Engineer: The target is peptidyl-tRNA hydrolase from Rhodoblastus sphagnicola: MRLEVGRRCAGGSVAGKSGRTGIALRRLENQGYIARMKQVLLVNSALALPPGKMAAQVAHASIAAFLVATNANRQKWLDVGMPKIVLDGQNEAQLDMMLRRAREADIPAYLVRDAGRTVVAAGTVTCLGLGPAPIREIDALTGALVLLK

The starting minibinder is: MDDDDDLKEALIRIFIALVEAFSGDSSKNEALIREFLEKVDGKDAEATADIMFEFFEELDDRRNS

This is the structural model for those sequences.
């Protein structure tokens, strides 16, 4: 999870080598199943939780989703540096819908609910963890739903 | 991930990454990580995960107090 991994995420280089770009993409695709894993964490932004409380909910979702993922996906995700993406999940209804769709697609998911202390009503949905799982499978869920909302 | 030691190591890596991602206060992060590592010393992966969940619940409460 060092800076070296982050360098590959910024594809902003000016294209002077069109043929070389095509070759690099094919090499990444050939290793894609191992190198293209992620975890997505959807936040109930409607709650407007303070940043520290939100971070704790995201942390809980990340660990709990990891624990329900397959051993193969866990290992692949660890091998590529545990990429995590936090997205705006909007509200509880959207998180509930996403959980249902993840289950229908057999994607490991964990829904975090607040314990009902002094902050919000008991059982309030705060965050949904998805994966780790192949990027292609997660994008089929989150890409389409996020764009449609 | 069949080996308990491998799973525990993975959980510790995840814990550290999350703590560091959510706070830039390196002194507080080091103290939290040290406390966590002391709590999980000698524990198996299952106990380590249980301690992680308790830790995040306590951290959430402390930040809202």

Analyst: All structures and binding outcomes here are predictions from modelled interfaces, not measurements.

Engineer: Binder A49 grazes target L67, and binder M52 rests on target I63. Should I expect A to W at position 49, with M to L at 52, to boost binding?

Analyst: No, expect a steep decline, with no reliable pose. Tryptophan may be too bulky here, but the two changes can't be separated.

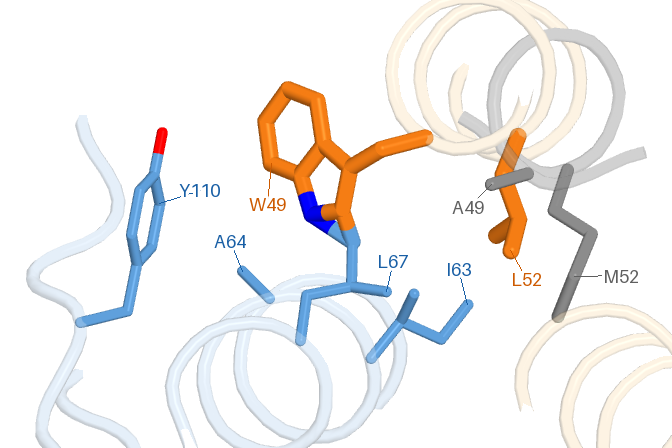
A to W at 49 and M to L at 52 near target I63 and L67, with old side chains gray, new ones orange and target residues blue. The close-ups each come from a single predicted structure, whose polar contacts are dashed; the text follows the consensus of the predictions, so the two can differ.

Engineer: Binder L18 touches target A59, S62, I63 and K84. If we swap L to Y at position 18, does the hold differ?

Analyst: Not really; the predicted hold is similar, so leucine stays. The pose shifts, and tyrosine gains a hydrogen bond to target S62 but loses I63, perhaps an even trade.

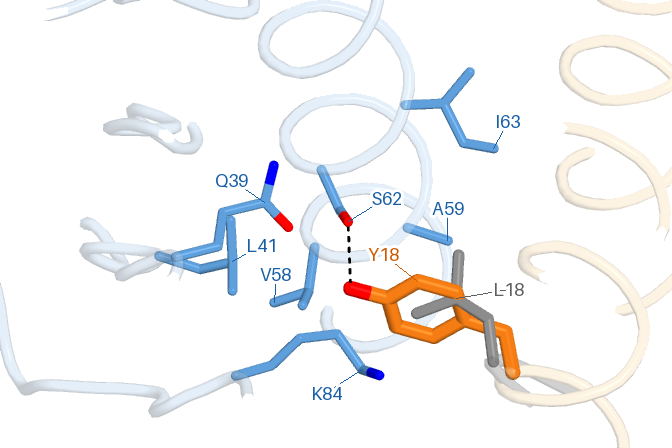
L to Y at 18, with target A59, S62, I63 and K84.

Engineer: Binder A17 barely reaches target M82 and K84. Would A to I at position 17 make binding worse or better?

Analyst: Far worse, by prediction, and no convincing pose emerges. The gap may be too tight for a branched side chain.

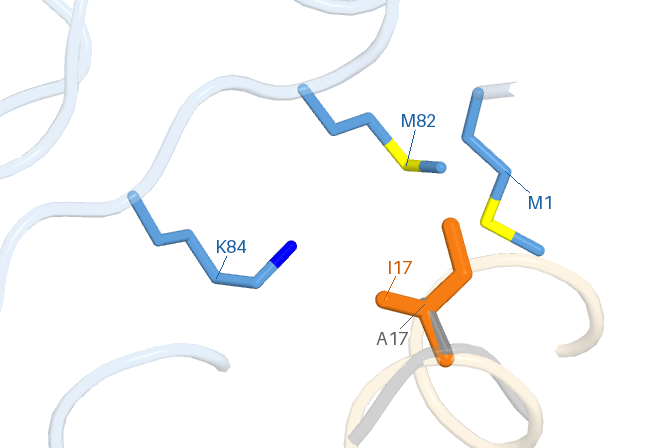
A to I at 17, laid onto the earlier pose, with target M82 and K84.

Engineer: Binder L7 contacts target F66, while binder D60 touches target A56 and forms a salt bridge with K53. How does L to M at position 7, with D to N at 60, alter recognition?

Analyst: Predicted recognition worsens sharply, leaving the pose uncertain. Asparagine can't form a salt bridge, but either change could be responsible.

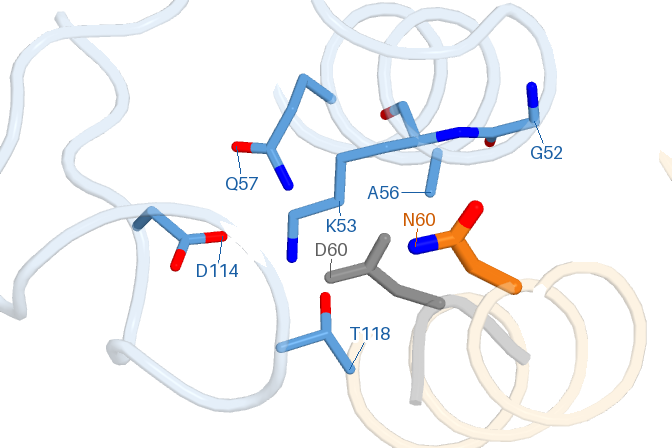
D to N at 60, with target G52, K53 and A56.

Engineer: Back to binder L18, against target A59, S62, I63 and K84. Does L to I at position 18 reduce affinity?

Analyst: Yes, predicted affinity decreases, without a dependable pose. Since tyrosine is tolerated, the trouble may be isoleucine's branching next to the backbone rather than size.

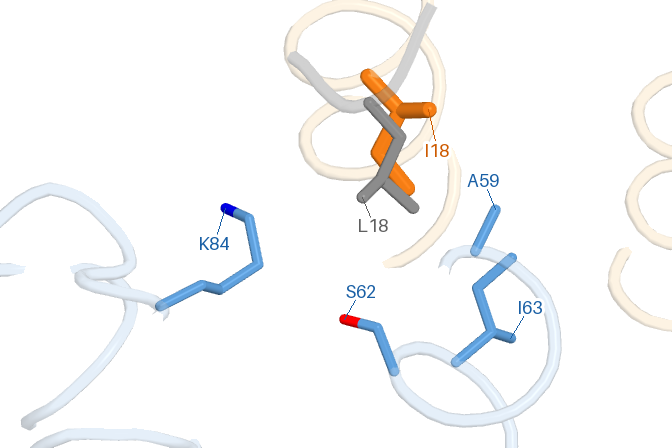
L to I at 18, with target A59, S62, I63 and K84.

Engineer: Binder I14 sits against target F66 and W77. Does I to L at position 14 make it bind better?

Analyst: Yes, predicted binding goes up, making this the best design so far. Leucine keeps both aromatic contacts and adds target I63. Its shape probably fits this hydrophobic patch better, and it also suits a helix.

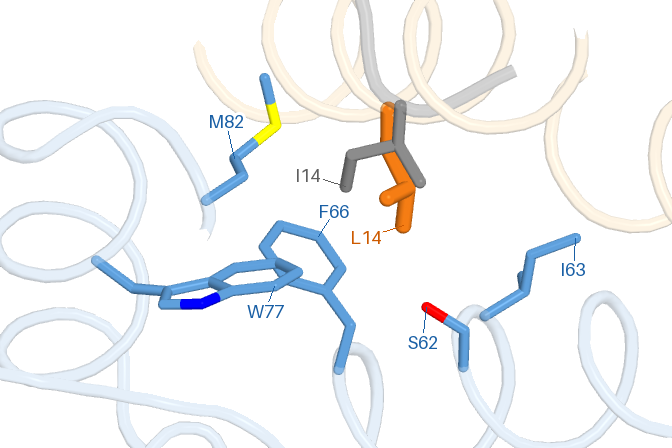
I to L at 14, with target I63, F66 and W77.

Engineer: In that design, binder R13 lies against target L78 and hydrogen-bonds to its backbone. Should I expect R to L at position 13 to boost binding?

Analyst: No, expect a large decline. Leucine meets target M82 instead, the pose shifts, and binder D61 loses its salt bridge to target R117. Arginine's reach and hydrogen bonding may help position the binder.

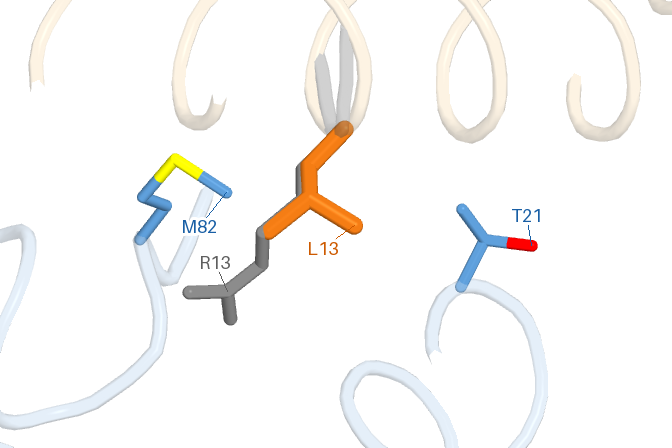
R to L at 13, the old binder laid onto the new pose, with target T21 and M82.

Engineer: Binder L14 touches target I63, F66 and W77. If we swap L to N at position 14, does the hold differ?

Analyst: Yes, it is predicted to lose much of its hold, with no clear placement. A polar amide is probably a poor partner for those nonpolar side chains.

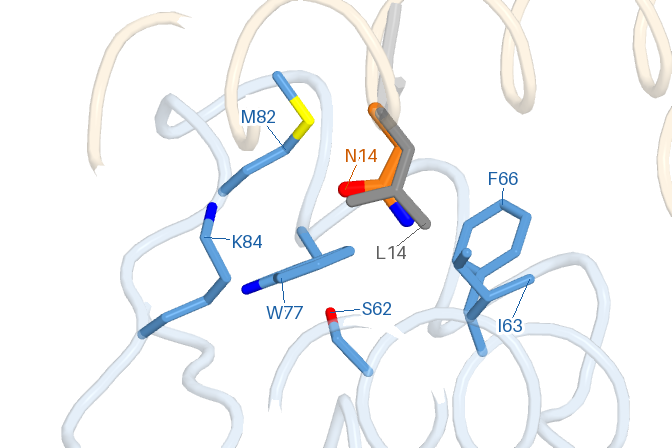
L to N at 14, laid onto the earlier pose, with target I63, F66 and W77.

Engineer: Binder L11 contacts target F66 and L67, and binder F56 contacts target A59 and I63. Would L to S at position 11, with F to M at 56, be worse or better?

Analyst: Much worse in the prediction, and the pose is unresolved. Small, polar serine may leave a hydrophobic patch uncovered, though this variant doesn't isolate it.

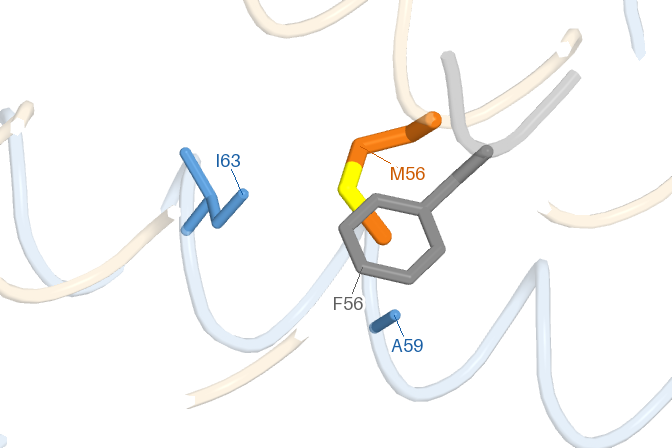
F to M at 56, with target A59 and I63.

Engineer: How does L to A at position 11 alone, where leucine meets target F66 and L67, alter recognition?

Analyst: Predicted recognition worsens greatly, again without a trustworthy pose. Shortening this side chain is enough, suggesting the position needs hydrophobic bulk.

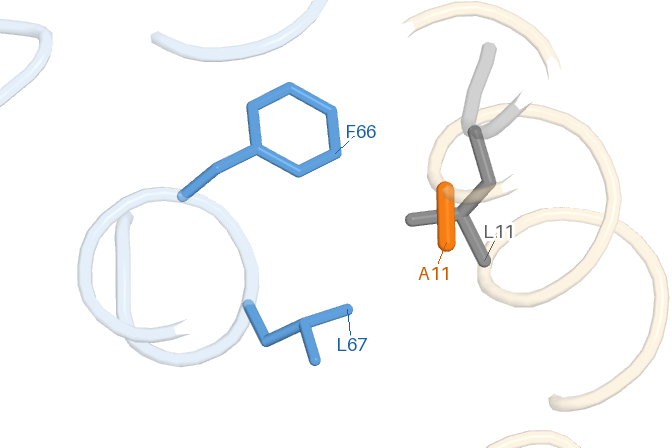
L to A at 11, with target F66 and L67.

Engineer: In the best design so far, binder D60 touches target K53 and hydrogen-bonds to its backbone. Does D to G at position 60 reduce affinity?

Analyst: No, predicted affinity increases, and the change is kept. Glycine only brushes target G52, K53 and A56. The contacts don't explain the gain, though removing the side chain might relieve crowding.

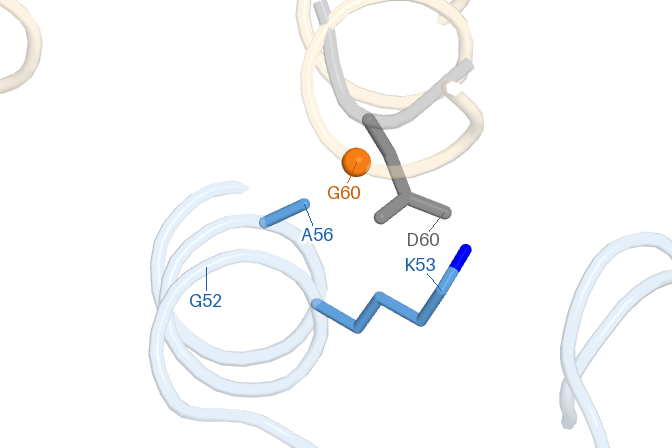
D to G at 60, with target G52, K53 and A56.

Engineer: Binder F56 rests on target A59 and I63, while binder N64 has no steady contact. Does F to L at position 56, with N to D at 64, improve binding?

Analyst: Yes, predicted binding rises, and both changes carry forward. L56 keeps only target A59. D64 nestles against target P50 and G52 and hydrogen-bonds to the backbone of G52 and K53, while binder E57 gains a salt bridge to target K53 but nears the like-charged D114. Aspartate suits the exposed backbone NH groups at a helix's start, which may help, but neither change earns sole credit.

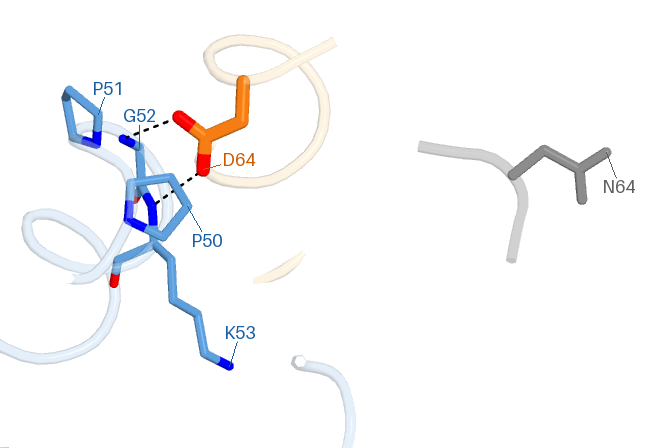
N to D at 64, the old binder laid onto the new pose, with target P50, G52 and K53.

Engineer: Binder M52 leans on target I63. Should I expect M to A at position 52 to boost binding?

Analyst: No, expect about the same, so methionine stays. Alanine hardly reaches target I63, suggesting that this contact contributes little.

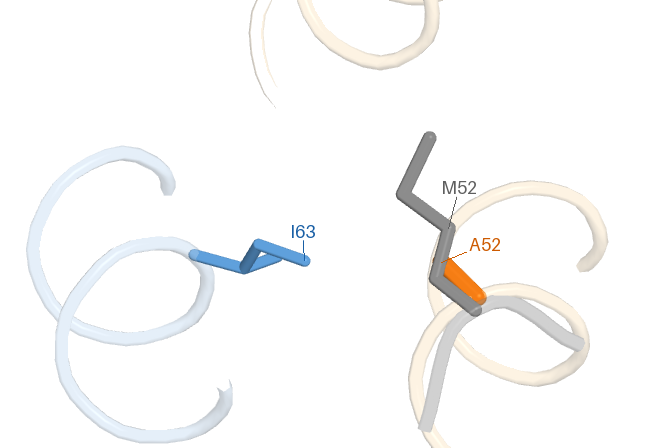
M to A at 52, with target I63.

Engineer: Binder F53 lies on target H60 and I63. If we swap F to M at position 53, does the hold differ?

Analyst: Yes, the predicted hold weakens. Methionine touches the same residues, but binder L18 loses target S62. A flat, rigid ring may support this interface better than a flexible chain.

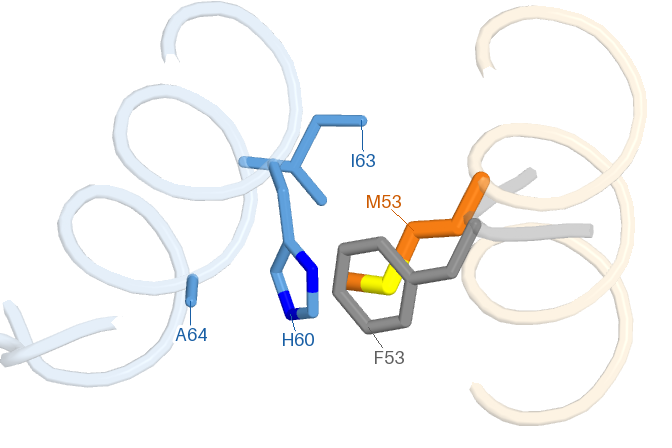
F to M at 53, with target H60, I63 and A64.

Engineer: Binder L56 touches target A59. Would L to N at position 56 be worse or better?

Analyst: Neither, by prediction, so leucine remains. Asparagine still contacts target A59, suggesting this position needn't be hydrophobic.

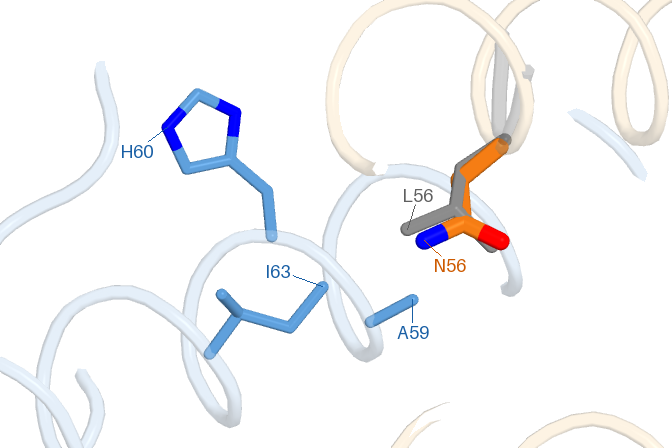
L to N at 56, with target A59, H60 and I63.

Engineer: Binder R13 contacts target L78, and binder D64 touches target P50 and hydrogen-bonds to the G52 and K53 backbone. How does R to M at position 13, with D to L at 64, alter recognition?

Analyst: Predicted recognition falls sharply, and no firm pose appears. Leucine's side chain can't make those hydrogen bonds, but replacing R13 also hurts in an earlier variant, so either could be the cause.

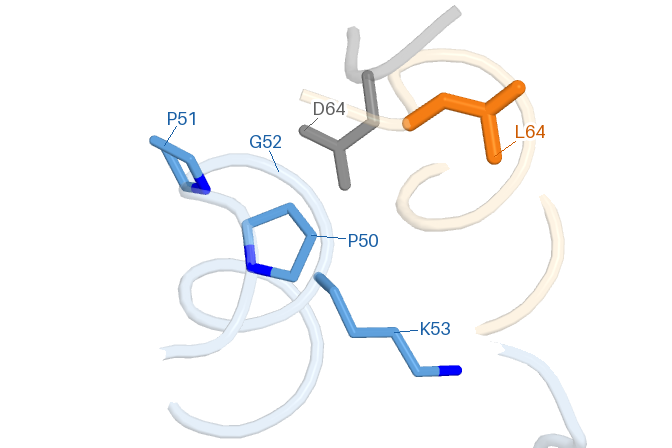
D to L at 64, with target P50, G52 and K53.

Engineer: Which design comes out best overall?

Analyst: The one with I to L at 14, F to L at 56, D to G at 60 and N to D at 64. It has a confident modelled interface and is predicted to bind far better than the start: MDDDDDLKEALIRLFIALVEAFSGDSSKNEALIREFLEKVDGKDAEATADIMFEFLEELGDRRDS

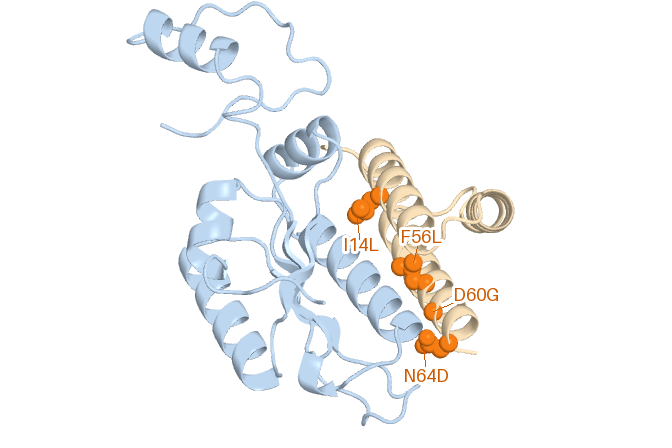
The final complex, with the target pale blue, the binder pale orange and changed side chains as orange spheres.

Engineer: What does this target want from a binder?

Analyst: The predictions favor hydrophobic cover from the binder's first helix: leucine at 11 on target F66 and L67, leucine at 14 on target I63, F66 and W77, and leucine or tyrosine at 18 by target A59 and S62. They also favor arginine at 13 beside target L78 and a small residue at 17.

On the third helix, they favor phenylalanine at 53 against target H60 and I63, glycine at 60, and probably aspartate at 64 facing the target's G52 and K53 backbone. Positions 52 and 56 look more forgiving. They argue against shrinking 11, making 14 polar, putting isoleucine at 17 or 18, and replacing the arginine at 13 with a hydrophobic residue.